Researcher: The target is the bacterial flagellar protein FlgN.

Target sequence: MNDELLYELMGTQLAVLKQFLRVLTEERDAIISFSLEGIVRANNMKEELLIKLEFLEKEQERIATERAATSALPREWGSLRKDFEQTLKEVKVALEKNMRLLTFSMDHVKTSIEKMVSFINRASYGRRKEALSLVLSKEI

Starting binder: MSYRELLRMYRRYRRAYREFMRAMRDYRDNSLRGVLRRMRFYSRLSSYAYRLYLARRERERRR

Modeller: Every structure and binding outcome here is a prediction, with no measurements behind it.

Researcher: Is Y17F+R56E beneficial, detrimental or neutral?

Modeller: Predicted to be beneficial. In the binder's first helix, F17 sheds a hydroxyl and still rests against target M99. In its second helix, E56 keeps arginine's contact with target V109 and adds a hydrogen bond to S112, as does binder R59. Those bonds may help, though neither mutation is tested alone. Both enter the parent sequence.

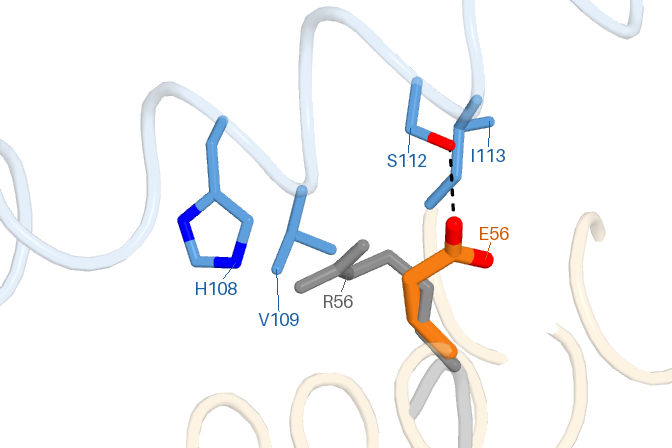
R56E beside target V109, S112 and I113, with the old side chain gray, the new one orange and target residues blue. These views use one predicted model apiece and draw its polar contacts as dashes; the text goes by what most predictions agree on, which may be fewer bonds.

Researcher: Does L45Y+L52R bind more tightly than the parent sequence?

Modeller: No, predicted binding is far weaker, and the binder cannot be placed reliably. Both leucines, in the second helix, cover hydrophobic target residues: L45 meets L102, while L52 meets M106, V109 and I113. Tyrosine may crowd the first site, or arginine may bury a charge in the second.

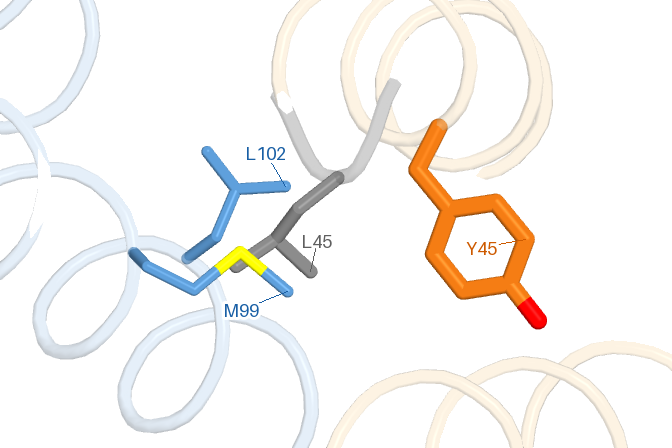
L45Y with target M99 and L102.

Researcher: Does N30I+R33Q weaken or strengthen the binder's grip?

Modeller: It weakens the predicted grip sharply, leaving no trustworthy arrangement. In the parent sequence, loop residue N30 hydrogen-bonds to target K92, and R33 forms salt bridges with target E57 and E61. Isoleucine's side chain cannot hydrogen-bond and glutamine has no charge, so either loss could matter.

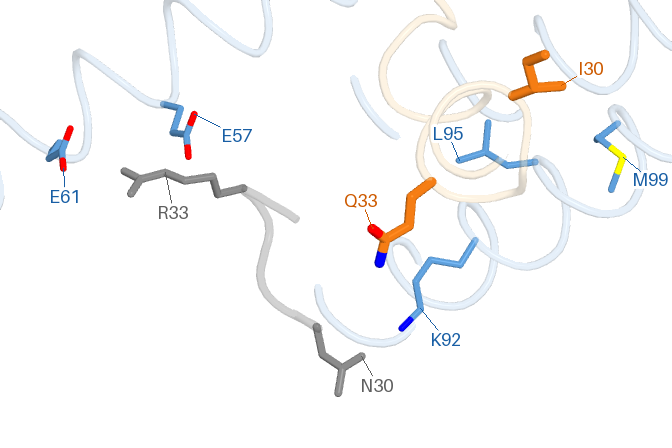
N30I+R33Q laid onto the parent's pose, near target E57, E61 and K92.

Researcher: Is binding preserved in R40Q+E56D?

Modeller: No, it is predicted to fall steeply, and the binder shifts. R40, in the second helix, pairs with target E47 and E54 and leans on L50, whereas neutral Q40 holds no lasting contact. D56, shorter than glutamate, loses target V109 and S112. Lost charge and lost reach are both plausible causes.

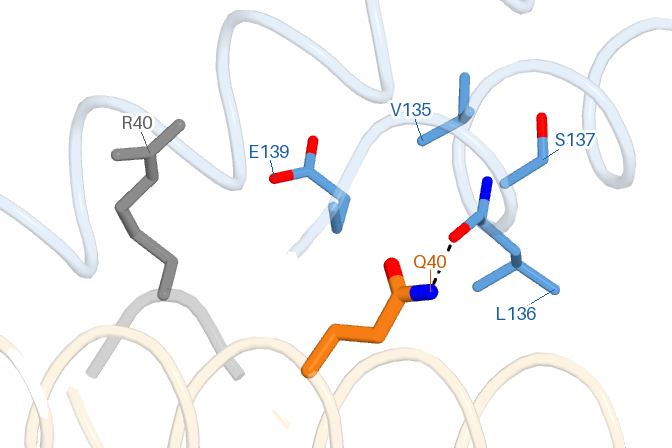
R40Q, with the old binder laid onto the new pose, and target V135, L136, S137 and E139.

Researcher: How does F20L+E60D alter the interaction?

Modeller: The modelled interaction is greatly diminished, with no dependable binding mode. Binder F20, in the first helix, covers target L95 and M99, while binder E60 only grazes S112. I suspect the smaller leucine underfills that hydrophobic patch, but the mutations are not separated.

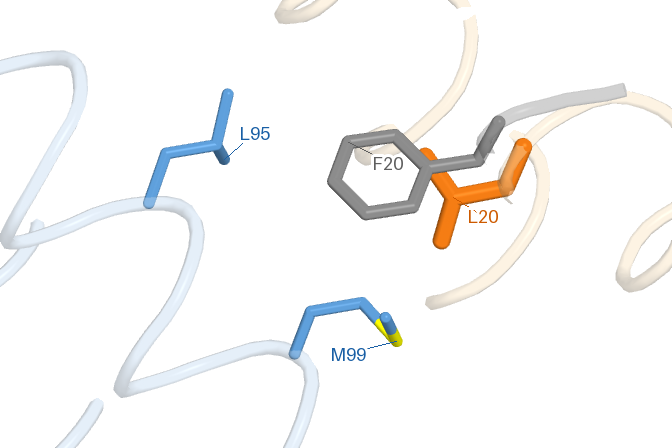
F20L with target L95 and M99.

Researcher: Which label fits Y50N+E56P: beneficial, detrimental or neutral?

Modeller: Strongly detrimental in the prediction, which finds no convincing placement. Binder Y50 lies against target I39 and V40, which small, polar asparagine would cover poorly. Proline at 56 cannot keep glutamate's hydrogen bond to target S112 and may also distort the second helix.

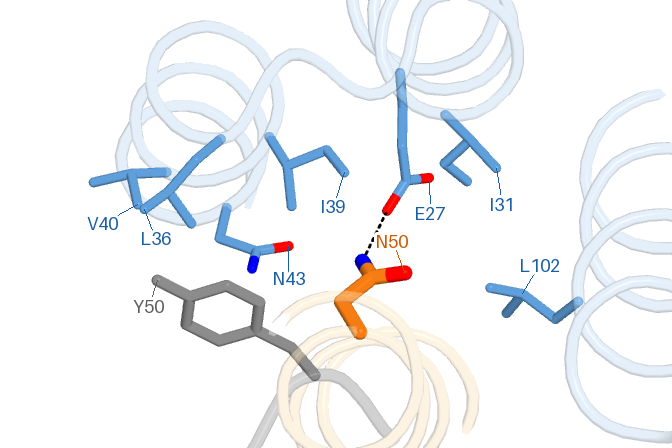
Y50N with target L36, I39, V40 and N43.

Researcher: Is M24Y+L36G a tighter binder than the parent sequence?

Modeller: No, it is expected to bind much more weakly, and it docks differently. Binder M24 only brushes target K92 and E96; Y24 instead sits among target F20, K46, L50 and L95, hydrogen-bonding to N43 and E47. Glycine removes the leucine that meets target L53 and E57, and may loosen the second helix. New contacts in a rearranged complex need not mean improvement.

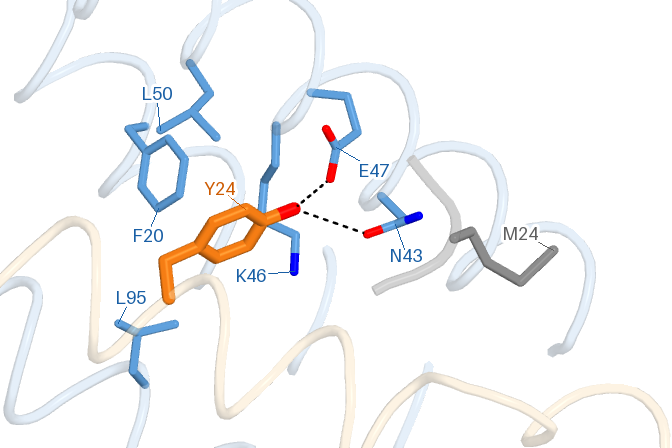
M24Y, with the old binder laid onto the new pose, among target F20, N43, K46, E47, L50 and L95.

Researcher: Does L36E+Y50D tighten or loosen the hold?

Modeller: It loosens the predicted hold drastically, and the binder's position becomes uncertain. Glutamate would put a negative charge by target L53 and E57, and aspartate another against I39 and V40. Both binder positions probably need nonpolar bulk, consistent with the earlier variants there.

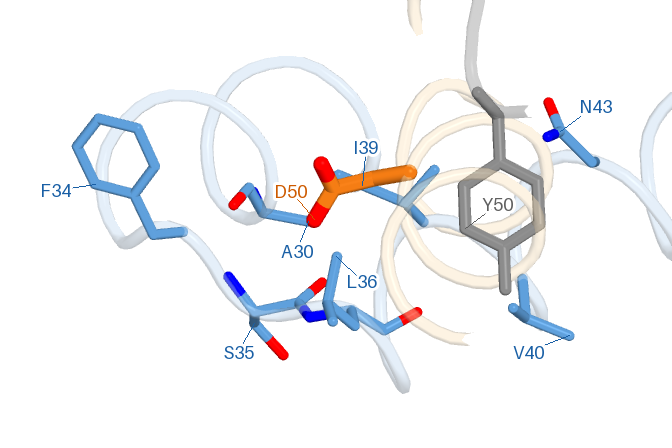
Y50D laid onto the parent's pose, near target L36, I39, V40 and N43.

Researcher: Does binding survive Y10K+R57V?

Modeller: Predicted binding is greatly reduced. Y10, in the first helix, lies against target K110 and I113, but lysine keeps no stable contact, perhaps repelled by K110. Binder position 57 goes from skimming target L36 to touching I113. Binder Y3 also loses target M116 and I120, and binder E60 ends up near the like charge of target E114.

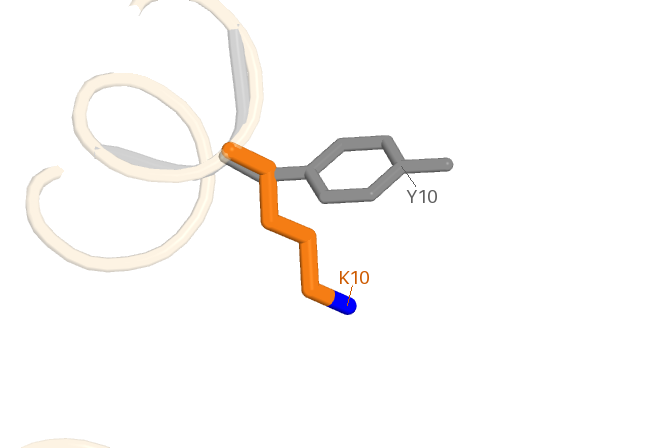
Y10K, with the old binder laid onto the new pose and no target residue close enough to draw.

Researcher: What does S46T+E56Q do to the interaction?

Modeller: It enhances the predicted interaction. T46, in the second helix, keeps serine's hydrogen bonds to target N43 and K46 and, with its extra methyl, now touches L102. Q56 gives up the bond to target S112 but meets I113 as well as V109, so that bond appears dispensable. Added nonpolar contact at either site may explain the gain. Both mutations join the parent sequence.

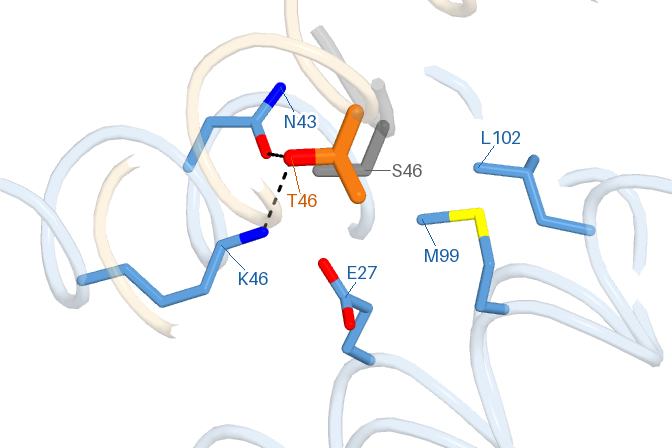
S46T with target N43, K46 and L102.

Researcher: Would you call L32F+M39A beneficial, detrimental or neutral?

Modeller: Highly detrimental, by prediction. Early in the second helix, F32 keeps leucine's contacts with target E57 and F84 and adds Q13, L53 and L88. However, binder M39 fills a hydrophobic pocket of target L17, F20, L50 and V91, and alanine reaches only F20 and L95. An underfilled pocket is plausible, as is crowding by the ring.

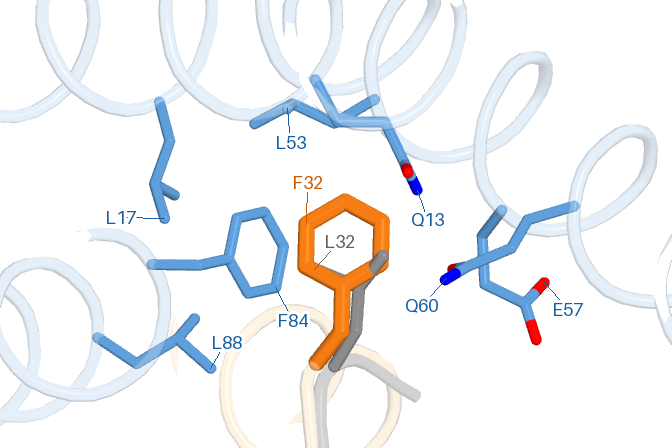
L32F with target Q13, L53, E57, F84 and L88.

Researcher: Does L32F+A49F bind more tightly?

Modeller: No, computed binding is far weaker. F32 again touches more of the target, and F49 adds target I31 and S105 to alanine's L102 and M106. Meanwhile binder Y10 loses its hydrogen bond to target D107. The rings may prop the helices out of place. Both L32F variants fare badly, but neither isolates it.

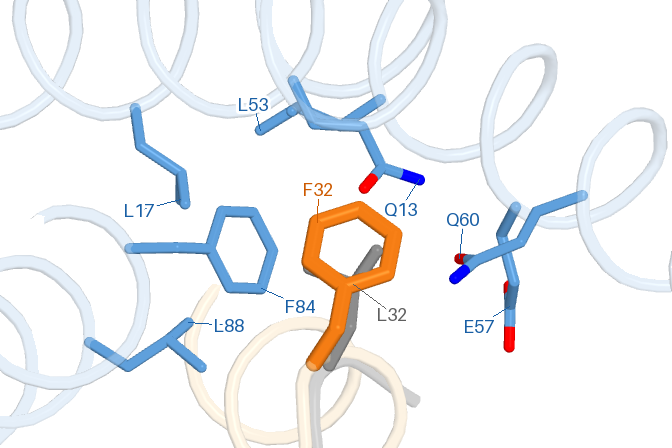
L32F with target Q13, L17, L53, E57 and F84.

Researcher: Is the grip stronger or weaker with Y3R+M39I?

Modeller: Much weaker, in the model. Near the binder's N-terminus, R3 keeps target M116 and I120 but loses tyrosine's contact with I113. I39 stays in the pocket yet, like alanine, misses target L17. Methionine's long, flexible side chain may suit that depth best, though Y3R could share the blame.

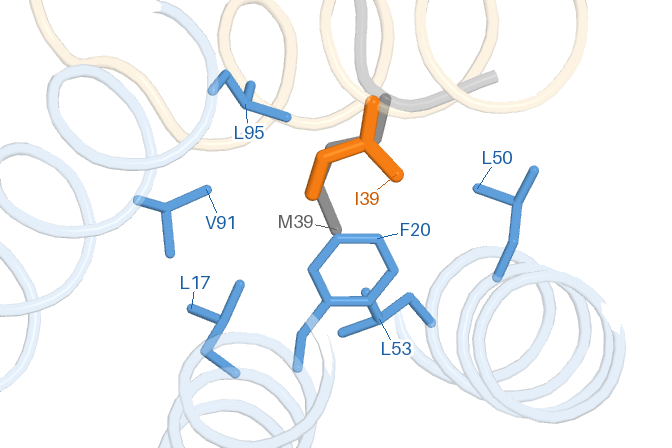
M39I with target L17, F20, L50 and V91.

Researcher: Is binding preserved in R38M+S43V?

Modeller: Yes, predicted binding is essentially preserved. In the second helix, R38 has no lasting target contact and M38 only grazes L95. V43 settles against target F20, K46 and L50, where serine makes only glancing contact, but binder T46 loses its bond to target N43. These changes may cancel, and the parent sequence stays.

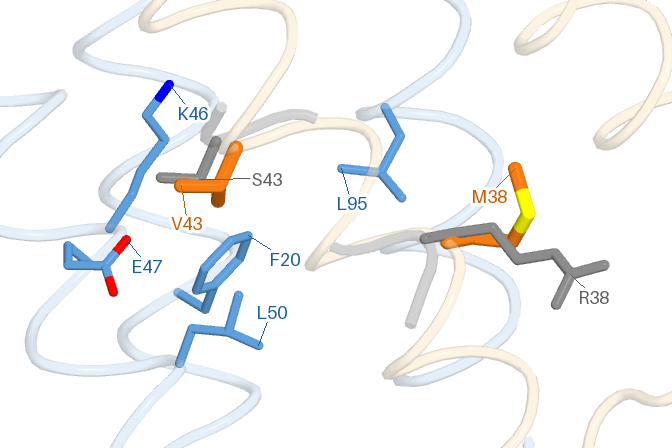
R38M+S43V with target F20, K46, L50 and L95.

Researcher: How does Y13W+R59D change the interaction?

Modeller: The predicted interaction is much diminished. W13, in the first helix, still covers target T103 and M106 and adds L102, but loses tyrosine's hydrogen bond to T103. Binder R14 also leaves T103. Position 59 has no persistent contact either way, so I suspect the tryptophan, although aspartate could destabilize the helix.

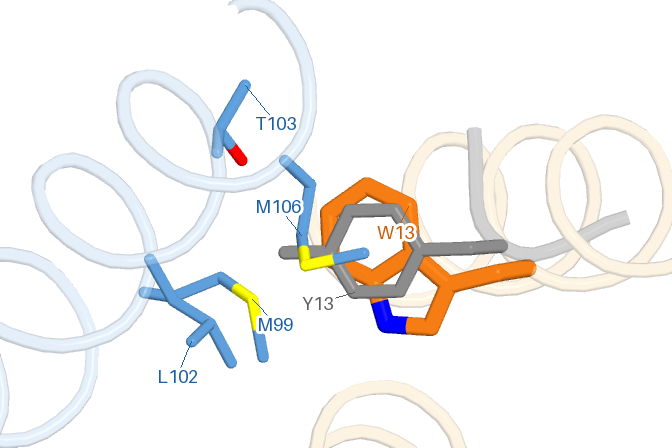
Y13W with target L102, T103 and M106.

Researcher: Is N30L+L52Y beneficial, detrimental or neutral?

Modeller: Predicted to be neutral, so it is not kept. Loop position 30 goes from brushing target L88 to touching K89. Y52 extends leucine's contact with target M106 to V109 and I113, and hydrogen-bonds to the backbone of K110. The contacts do not explain the lack of gain, but they suggest that 52 accepts an uncharged ring and 30 need not be asparagine.

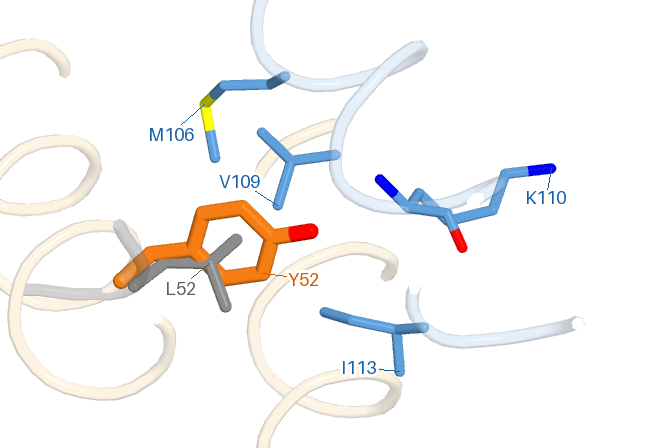
L52Y with target M106, V109, K110 and I113.

Researcher: Does Y42F+R63L bind more tightly than the parent sequence?

Modeller: No, it is predicted to bind far less tightly. Y42, midway along the interface, nestles among target L24, K46, L95 and M99 and hydrogen-bonds to E27 and N98. Phenylalanine stays at the site but loses those bonds, along with L24 and K46. At the binder's C-terminus, L63 loses arginine's contact with target M116. The missing hydroxyl seems the likelier cause.

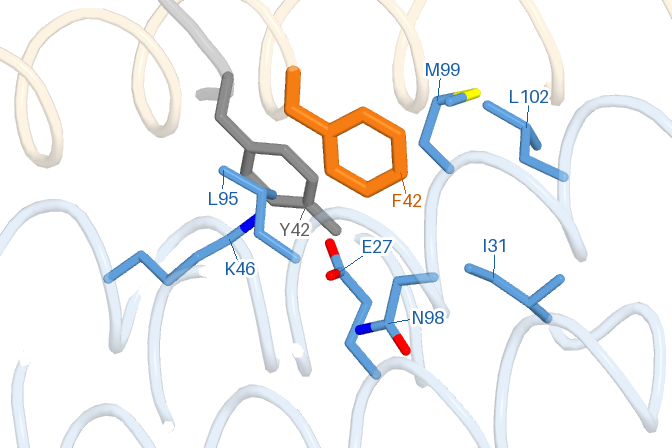
Y42F with target E27, K46, L95, N98 and M99.

Researcher: Does L7M+R14K weaken or strengthen the grip?

Modeller: Neither; the predicted grip is essentially unchanged. In the first helix, M7 keeps leucine's contact with target I113 and adds K110. K14, like arginine, touches target T103 and forms a salt bridge with D107. Preserving the chemistry seems sufficient here, and the parent sequence stays.

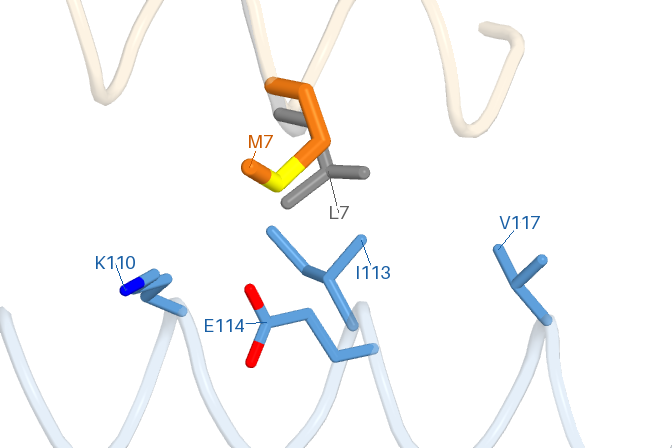
L7M with target K110, I113, E114 and V117.

Researcher: Which design is best overall?

Modeller: The one carrying Y17F+S46T+R56Q relative to the start. It is predicted to bind far better than the starting binder, with a confidently modelled interface.

Final sequence: MSYRELLRMYRRYRRAFREFMRAMRDYRDNSLRGVLRRMRFYSRLTSYAYRLYLAQRERERRR

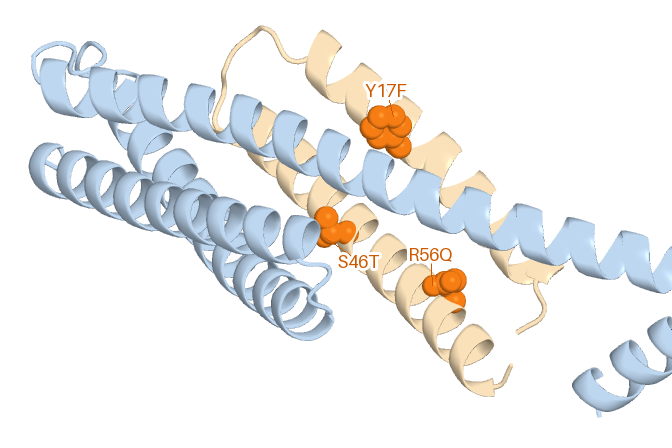
The whole final complex, with the target pale blue, the binder pale orange and side chains that differ from the start as orange spheres.

Researcher: What does this target want from a binder?

Modeller: The predictions favor two helices covering a long hydrophobic surface, though paired mutations make each position's role an inference. On the binder, they favor methionine at 39 for the pocket around target L17 and F20, leucines at 32, 36 and 45, phenylalanines at 17 and 20 against target M99, and tyrosines at 3 and 50 near target I113 and I39, respectively. Position 49 seems best kept small, and 52 large and uncharged.

The favored polar anchors are binder Y42 to target E27 and N98, Y13 to T103, Y10 and a positive residue at 14 to D107, and R40 to E54; binder R33 also seems worth keeping. Threonine at 46 combines hydrogen bonding with nonpolar contact, and glutamine at 56 reaches target V109 and I113.

The predictions argue against putting charges on hydrophobic patches, shrinking buried side chains, removing bonded hydroxyls, placing glycine or proline in the helices, and adding bulk merely to touch more of the target.